# Side-chain swaps in a minibinder against a DUF7704 domain-containing protein

The target was a DUF7704 domain-containing protein from Dikarya.

Target sequence: MTPTIPFAYKLFFIYIEPISALAGAYYAALEPTAYLRDLSLPSAPAPTSALGLGVTQQTTMALYQLANLYLLFALNEHLVLSSTQSLKTWRRLLFCLLVADFGHLATMAPLGARVFWAVYEWNAMVWGSVGFVYLGATMRMCFLRGVGVVDDCPGKKEH

Starting binder sequence: GAAERFAAAFALLYIYLFDDDDDDREEAKSGMEYLLEEAIEDGSPENDGLIAFLSFVVFMARFLDSN

Computed backbone of the complex, before any changes:
Amino acid sequence: MTPTIPFAYKLFFIYIEPISALAGAYYAALEPTAYLRDLSLPSAPAPTSALGLGVTQQTTMALYQLANLYLLFALNEHLVLSSTQSLKTWRRLLFCLLVADFGHLATMAPLGARVFWAVYEWNAMVWGSVGFVYLGATMRMCFLRGVGVVDDCPGKKEH
Amino acid sequence: GAAERFAAAFALLYIYLFDDDDDDREEAKSGMEYLLEEAIEDGSPENDGLIAFLSFVVFMARFLDSN
């Protein structure tokens, strides 16, 4: 009854994605001007962050709270998934993160619909916030649908 | 509205991923397709995030189910 989870899932979910979340925490907390400025498309640089007047204290507090949640995400994903081989646990945690992907995409909508498909306009911050979410959601959908996952239970058969 | 569509999308995605009955999963997939079409017809900018996510999920569901 010991299912085998492919290395690609372990590498991505236990290491790559948590590290990317820590990078998000860093920018939100320690580089807030760059974070706010770069989370945009070139076609609409309406720059509150570029005014040079700085980020309001309320916005700074919200970014610190966001950074703390990025840290929570990284810790939970790394520590929970590295501590178990239970497919039930993996599926539940990855579904929660898939819901978070949905929520994250929804928060990006004020940048306009182009943010979701105009990849040639994406800077590094947008690649990290939108492109990496698509990659993560792809990996989660594949895992939840059993792609590459060896199941010890008889009768489970791909197509 | 948008809030209703978000709630429905979560419920259908959960059924699609976790329900044991093939018919229920197919109905959930069709439901997500319907929500996507409805959000596109609405045309409201507040649905842009939902459209992006449902487009992705419907594409992945169709791709994975056909393989």
């Amino acid at each position: 009854m010991t299912p085998t989870i492919p290395f690609a899932y372990k590498l991505f979910f236990i290491y790559i994605e948590p590290i990317s979340a820590l990078a998000g925490a860093y920018y939100a907390a320690l580089e807030p001007t760059a974070y706010l400025r770069d989370l945009s498309l070139p076609s609409a640089p309406a720059p509150t962050s570029a005014l040079g007047l700085g980020v309001t204290q309320q916005t700074t507090m919200a970014l610190y709270q966001l950074a703390n949640l990025y840290l929570l995400f990284a810790l939970n994903e790394h520590l929970v998934l590295s501590s178990t081989q239970s497919l039930k646990t993996w599926r539940r945690l990855l579904f929660c993160l898939l819901v978070a992907d949905f929520g994250h995409l929804a928060t990006m909508a004020p940048l306009g619909a182009r943010v979701f498909w105009a990849v040639y306009e994406w800077n590094a911050m947008v690649w990290g916030s939108v492109g990496f979410v698509y990659l993560g959601a792809t990996m989660r959908m594949c895992f939840l649908r059993g792609v590459g996952v060896v199941d010890d239970c008889p009768g489970k058969k791909e197509h | 509205g948008a809030a209703e569509r978000f709630a429905a999308a979560f419920a259908l995605l959960y059924i699609y991923l976790f329900d044991d009955d093939d018919d229920d999963r197919e109905e959930a997939k069709s439901g997500m397709e319907y929500l996507l079409e409805e959000a596109i017809e609405d045309g409201s900018p507040e649905n842009d995030g939902l459209i992006a996510f449902l487009s992705f999920v419907v594409f992945m569901a169709r791709f994975l189910d056909s393989n």

All structures and outcomes were computed predictions, and none was measured in a laboratory.

## Trial 1

Swapping binder Tyr14 to Arg, Ala52 to Tyr and Asn67 to Phe gave worse predicted binding. Tyr14 had rested against target Phe95 and Ala52 against target Phe116, while Asn67 had no steady partner. The variant could not be placed reliably, so unwelcome charge near Phe95 and crowding near Phe116 were only possible causes. The starting sequence remained the working design.

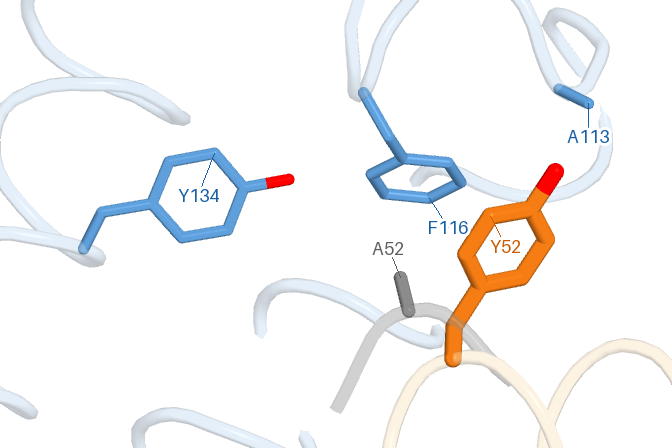
Binder Ala52 to Tyr, with the old side chain gray, the new one orange, and target Ala113, Phe116 and Tyr134 blue. Throughout, dashed lines are the polar contacts of just the one model drawn; only those that persist from model to model count as bonds in the text.

## Trial 2

Introducing Leu17 to Phe, Asp22 to Pro and Tyr34 to Glu into the binder raised predicted binding. In the first helix, Leu17 had touched target Phe95, Leu144 and Arg145. Phe17 kept these, reached target Leu98 and Met141, and made a backbone hydrogen bond to target Arg91. Binder Phe56 and Val57 also gained contact with Met141, and binder Arg25 no longer lay near the like charge of Arg145.

The larger ring plausibly filled this greasy patch better, although the swaps at 22 and 34, which lacked steady target contacts, may have helped indirectly. All three entered the working design.

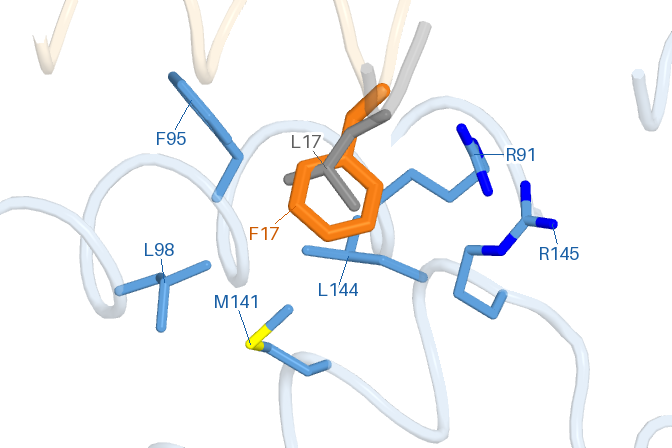
Binder Leu17 to Phe with target Arg91, Phe95, Leu98, Met141, Leu144 and Arg145.

## Trial 3

Applied to the binder, Phe17 to Lys and Val57 to Asn were predicted to be highly detrimental. Phe17 had occupied the patch around target Phe95, and Val57 had met target Phe102 and Met141. No dependable complex emerged, perhaps because an amine and an amide are costly to strip of water against nonpolar surfaces.

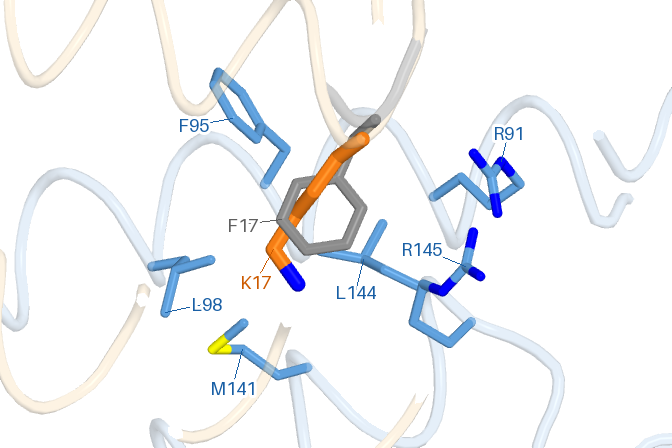
Binder Phe17 to Lys, laid onto the earlier design's pose, with target Phe95, Leu98, Met141 and Leu144.

## Trial 4

The binder with Leu13 to Gln and Phe17 to Ile was expected to bind far less avidly than the working design. Leu13 had lain against target Phe95, Leu98 and Phe102, a helical turn from binder Phe17. The new contacts were uncertain, but polar glutamine and the smaller, branched isoleucine may have covered this surface poorly.

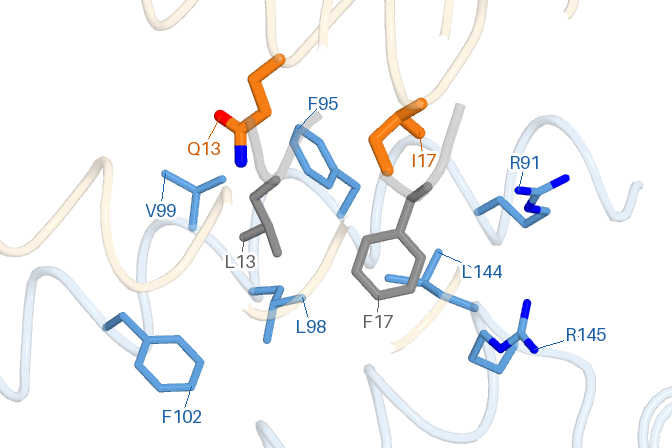
Binder Phe17 to Ile and Leu13 to Gln with target Phe95, Leu98, Phe102 and Leu144.

## Trial 5

Carrying Phe6 to Ile and Leu64 to Gln, the binder was predicted to attach much less firmly. Phe6 had covered target Ala106, and Leu64, in the third helix, had leaned on target Met141 and Arg145. The variant found no trustworthy position, and lost nonpolar packing at either site could have been responsible.

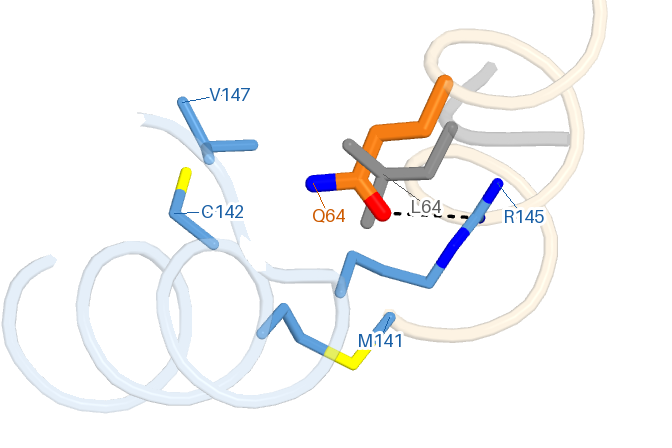
Binder Leu64 to Gln with target Met141, Cys142, Arg145 and Val147.

## Trial 6

For binder Phe18 to Arg and Ser55 to Ala, the prediction was far worse binding. Phe18 had rested against target Arg91 and Phe95, whereas Ser55 had no steady partner. Repulsion between the new arginine and Arg91 was a reasonable suspicion, though no reliable complex confirmed it.

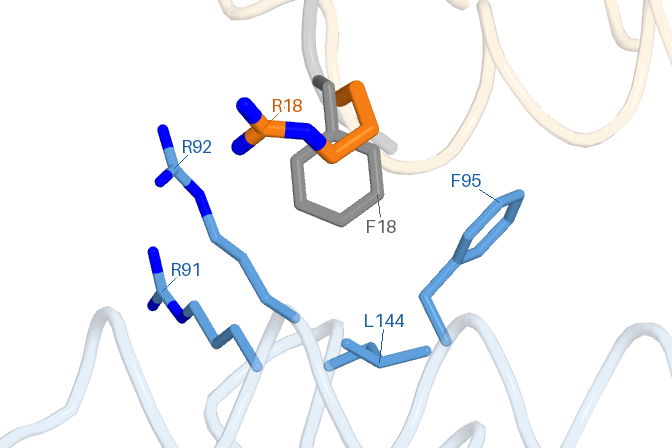
Binder Phe18 to Arg with target Arg91, Arg92, Phe95 and Leu144.

## Trial 7

Introducing Leu13 to Trp and Asp48 to Phe into the binder sharply lowered predicted binding. Leu13 had fitted among target Phe95, Leu98 and Phe102, and Asp48 had touched target Ala113. The variant's placement was unresolved. Either bulky replacement may have been too large for its site, however hydrophobic.

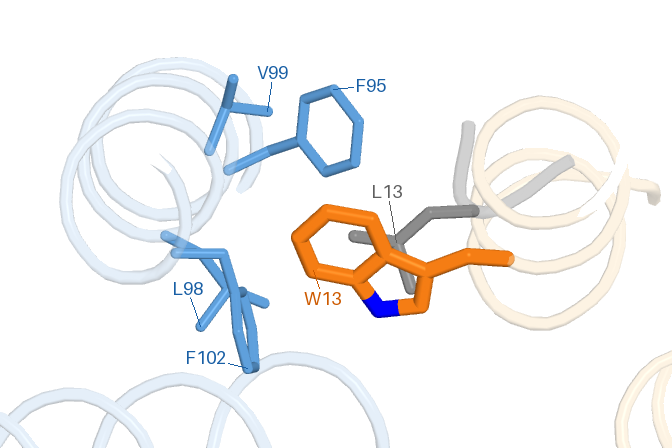
Binder Leu13 to Trp with target Phe95, Leu98, Val99 and Phe102.

## Trial 8

Together, binder Phe18 to Tyr and Met60 to Gln were predicted to be very harmful to binding. Phe18 had met target Arg91 and Phe95, and Met60 had lain across target Thr138 and Met141. Both swaps added polar groups that may have lacked partners, but the complex was too uncertain to show this.

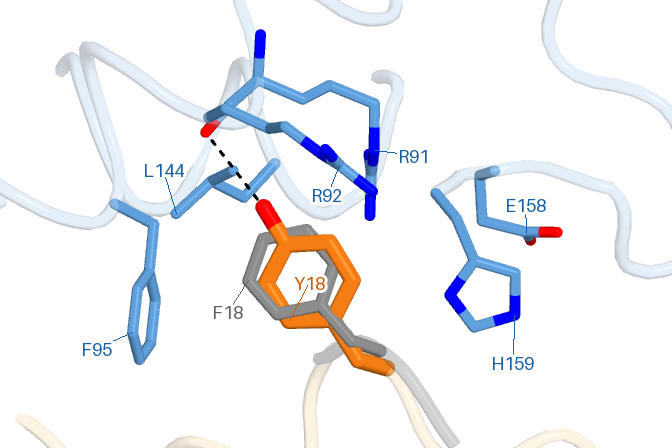
Binder Phe18 to Tyr with target Arg91, Arg92, Phe95 and Leu144.

## Trial 9

The binder with Phe6 to Arg and Asp65 to Asn was expected to bind much less avidly. Arg6 lay against target Phe102 instead of Ala106, and neutral Asn65 only grazed target Arg145, with which Asp65 had formed a salt bridge. Losing the ring, the charge pair or both could have explained the drop.

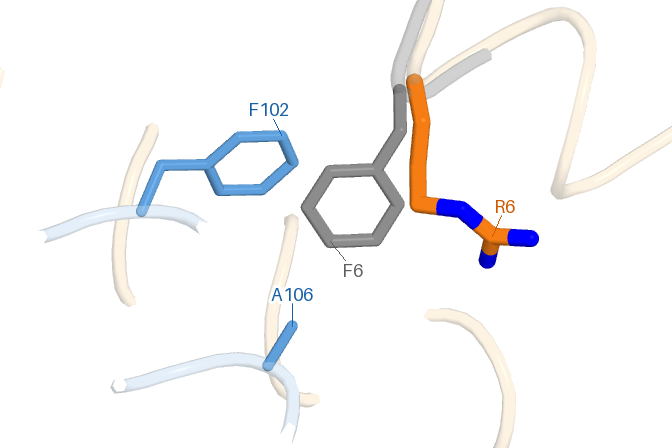
Binder Phe6 to Arg with target Phe102 and Ala106.

## Trial 10

Carrying Leu12 to Ser and Val57 to Ala, the binder was predicted to attach more firmly. Position 12 had no steady target contact before or after. Ala57 kept valine's contact with target Phe102 but gave up target Met141, while binder Phe10 gained contact with Phe102. A smaller side chain may have let its neighbours settle around that ring, though neither swap was tested alone. Both joined the working design.

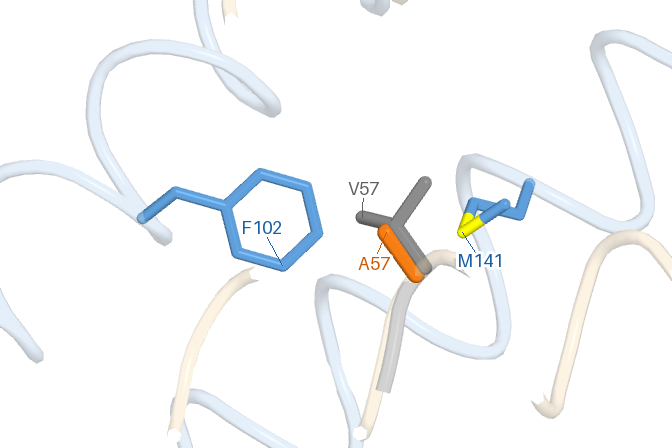
Binder Val57 to Ala with target Phe102 and Met141.

## Trial 11

The computed verdict on binder Asp19 to Pro, Phe53 to Tyr and Phe56 to Lys was far worse binding. Phe56 had spanned target Phe102, Tyr134, Ala137, Thr138 and Met141. Lys56 kept Phe102 and Tyr134 and hydrogen-bonded to Thr138, but lost Ala137 and Met141.

Binder Tyr53 still met Phe102, and the loop swap removed a faint contact with target His159. Binder Phe10 lost Phe102, while binder Arg25 came against target Arg145. A charge in the largely nonpolar site around position 56 was one plausible cause.

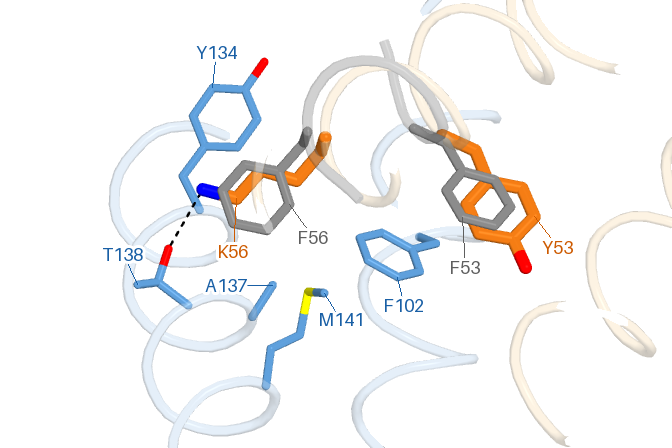
Binder Phe56 to Lys and Phe53 to Tyr with target Phe102, Tyr134, Ala137, Thr138 and Met141.

## Trial 12

Introducing Arg25 to Leu and Asp65 to His into the binder greatly reduced predicted binding. Arg25 had touched target His159, and Asp65 had paired with target Arg145. Histidine could not supply that negative charge, but without a credible bound arrangement the cause stayed open.

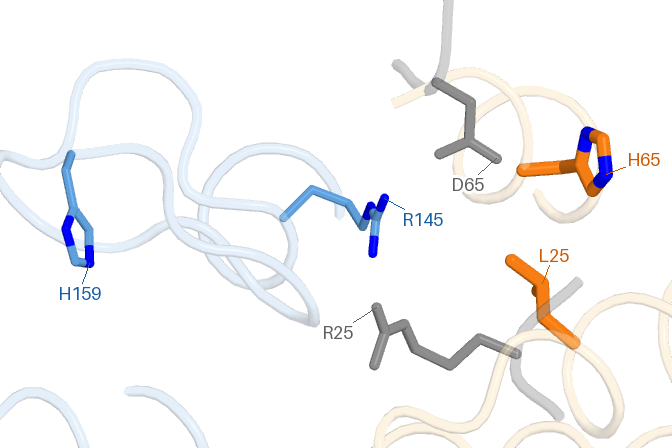
Binder Arg25 to Leu and Asp65 to His with target Arg145 and His159.

## Trial 13

Applied to the binder, Phe17 to Leu, Met60 to Gly and Leu64 to Met were predicted to be severely detrimental. The replaced side chains had all converged on target Met141, and the variant could not be positioned with confidence. Leucine at 17 had supported a modelled complex in the starting design, so suspicion also fell on glycine, which removes a side chain and tends to loosen helices.

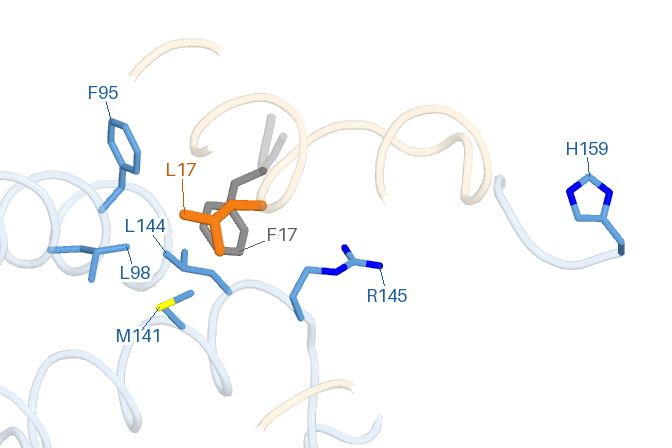
Binder Phe17 to Leu with target Phe95, Leu98, Met141, Leu144 and Arg145.

## Trial 14

The binder with Ala9 to Gly and Ala61 to Met was expected to bind more avidly than the working design. Position 9 had no steady target contact in either form, and Met61, like alanine, only brushed target Met141. Binder Leu64 gained a backbone hydrogen bond to target Arg145, while binder Phe17 lost target Leu98 and binder Ala57 lost target Phe102. These mixed changes did not clearly explain the gain. Both swaps were carried forward.

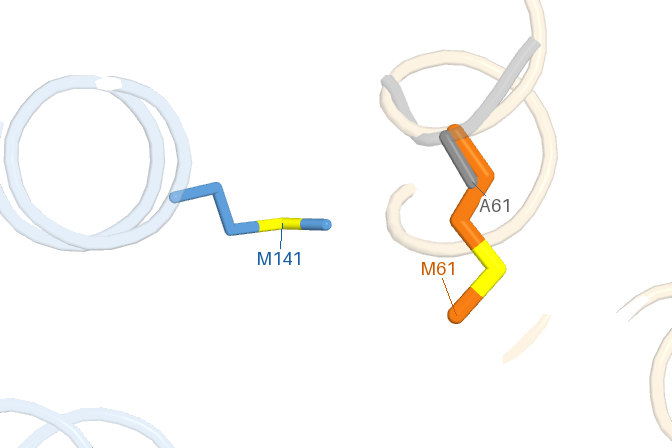
Binder Ala61 to Met with target Met141.

## Trial 15

Carrying Phe6 to Asn and Tyr14 to Ser, the binder was predicted to hold far less firmly. Asn6 lost the contact with target Ala106, Ser14 still touched target Phe95, and the backbone hydrogen bond between binder Leu64 and target Arg145 disappeared. Small polar side chains probably buried less surface than the rings had.

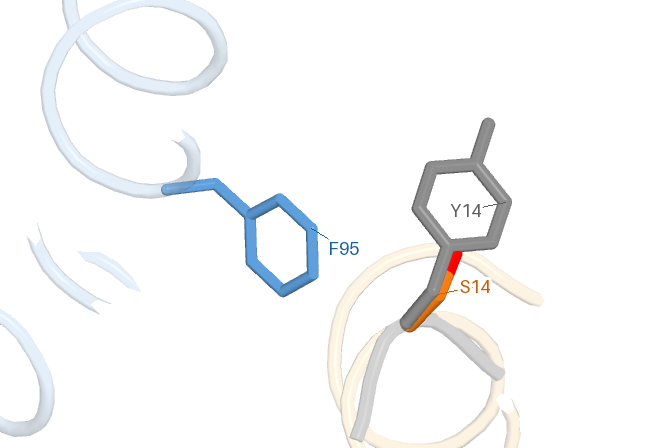
Binder Tyr14 to Ser with target Phe95.

## Trial 16

For binder Leu13 to Lys and Phe53 to Trp, the forecast was much worse binding. Both original residues had touched target Phe102, and Leu13 had also met target Phe95 and Leu98. No reliable complex was obtained, leaving a buried charge and an oversized ring as possible explanations.

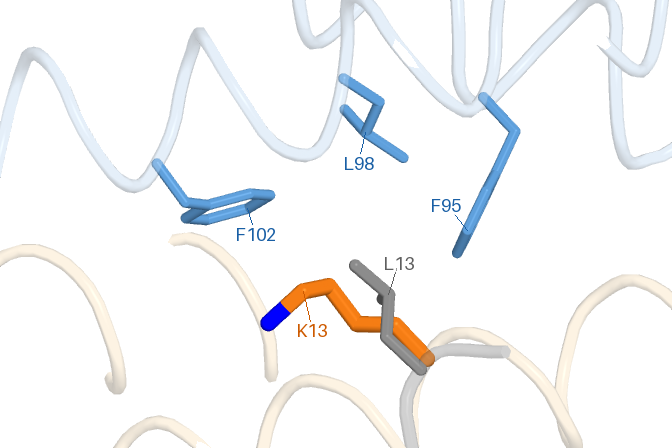
Binder Leu13 to Lys with target Phe95, Leu98 and Phe102.

## Trial 17

Introducing Tyr16 to Ala, Phe18 to Glu and Met61 to Gln into the binder lowered predicted binding steeply. Tyr16 had lain against target Arg145 and hydrogen-bonded to it, Phe18 had covered target Arg91 and Phe95, and Met61 had skimmed target Met141. The new arrangement was uncertain. Any attraction between glutamate and Arg91 apparently failed to offset what the swaps removed.

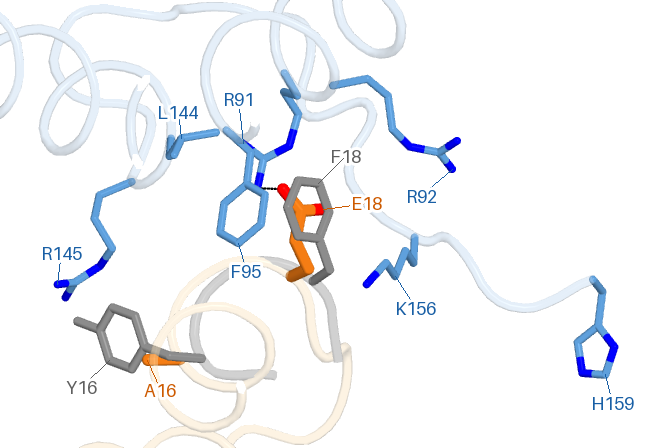
Binder Phe18 to Glu and Tyr16 to Ala with target Arg91, Arg92, Phe95 and Arg145.

## Trial 18

Applied together, binder Phe56 to His and Asp65 to Glu were predicted to be roughly neutral for binding. His56 kept target Phe102 and Tyr134 and hydrogen-bonded to target Thr138, but lost target Ala137 and Met141. Glu65 scarcely reached target Arg145, and binder Leu64 lost its backbone hydrogen bond there. New contacts from binder Ala57 to Phe102 and binder Met61 to Met141 may have compensated.

Lysine at 56 had made similar contacts in trial 11, suggesting that its charge, its lack of a ring or its companion swaps caused that loss. The working design was left unchanged.

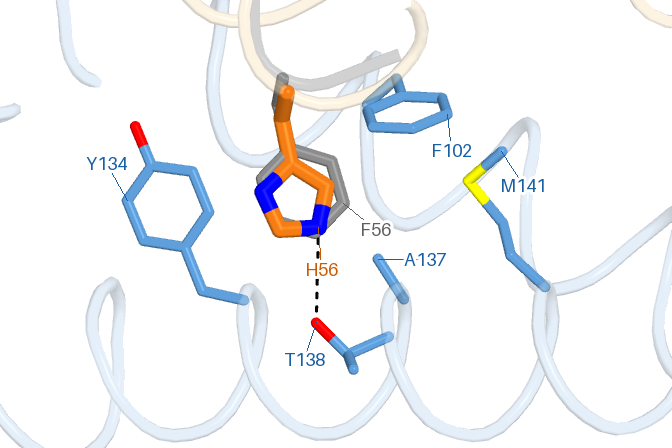
Binder Phe56 to His with target Phe102, Tyr134, Ala137, Thr138 and Met141.

## The final design

The best design came from trial 14 and carried Ala9 to Gly, Leu12 to Ser, Leu17 to Phe, Asp22 to Pro, Tyr34 to Glu, Val57 to Ala and Ala61 to Met. It was predicted to bind far better than the start, through a confidently modelled interface.

Final binder sequence: GAAERFAAGFASLYIYFFDDDPDDREEAKSGMEELLEEAIEDGSPENDGLIAFLSFAVFMMRFLDSN

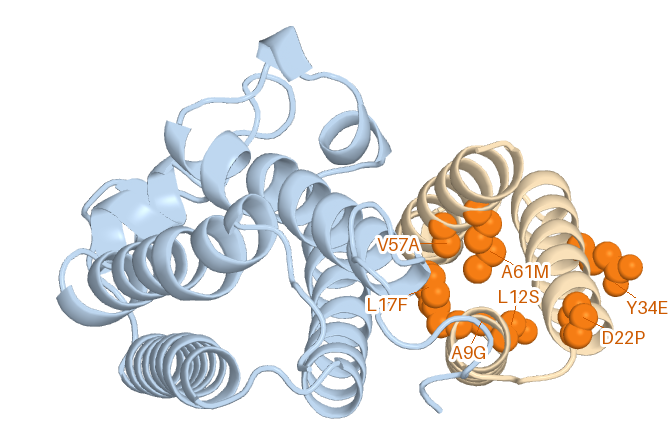
The final complex, with the target pale blue, the binder pale orange and side chains that differ from the start as orange spheres.

## What the target wants from a binder

The predictions favored a broad hydrophobic face on the binder's first and third helices, though swaps always came in groups and each positional preference was an inference. On the first helix, they favored Phe6 against target Ala106, Phe10 against target Val99 and Phe102, and a medium-sized Leu13 with aromatic Tyr14, Phe17 and Phe18 around target Phe95.

On the third helix, they favored Phe53 against target Phe102, a ring at 56 (phenylalanine or possibly histidine), a small residue at 57, and nonpolar Met60 and Leu64 against target Met141. Binder Tyr16 and Asp65 gave target Arg145 polar partners, although the salt bridge appeared dispensable in one combination.

The predictions disfavored combinations that put charged or strongly polar side chains at binder positions 6, 13, 14, 17 or 18, placed tryptophan at 13 or 53, or removed nonpolar bulk at 60 or 64.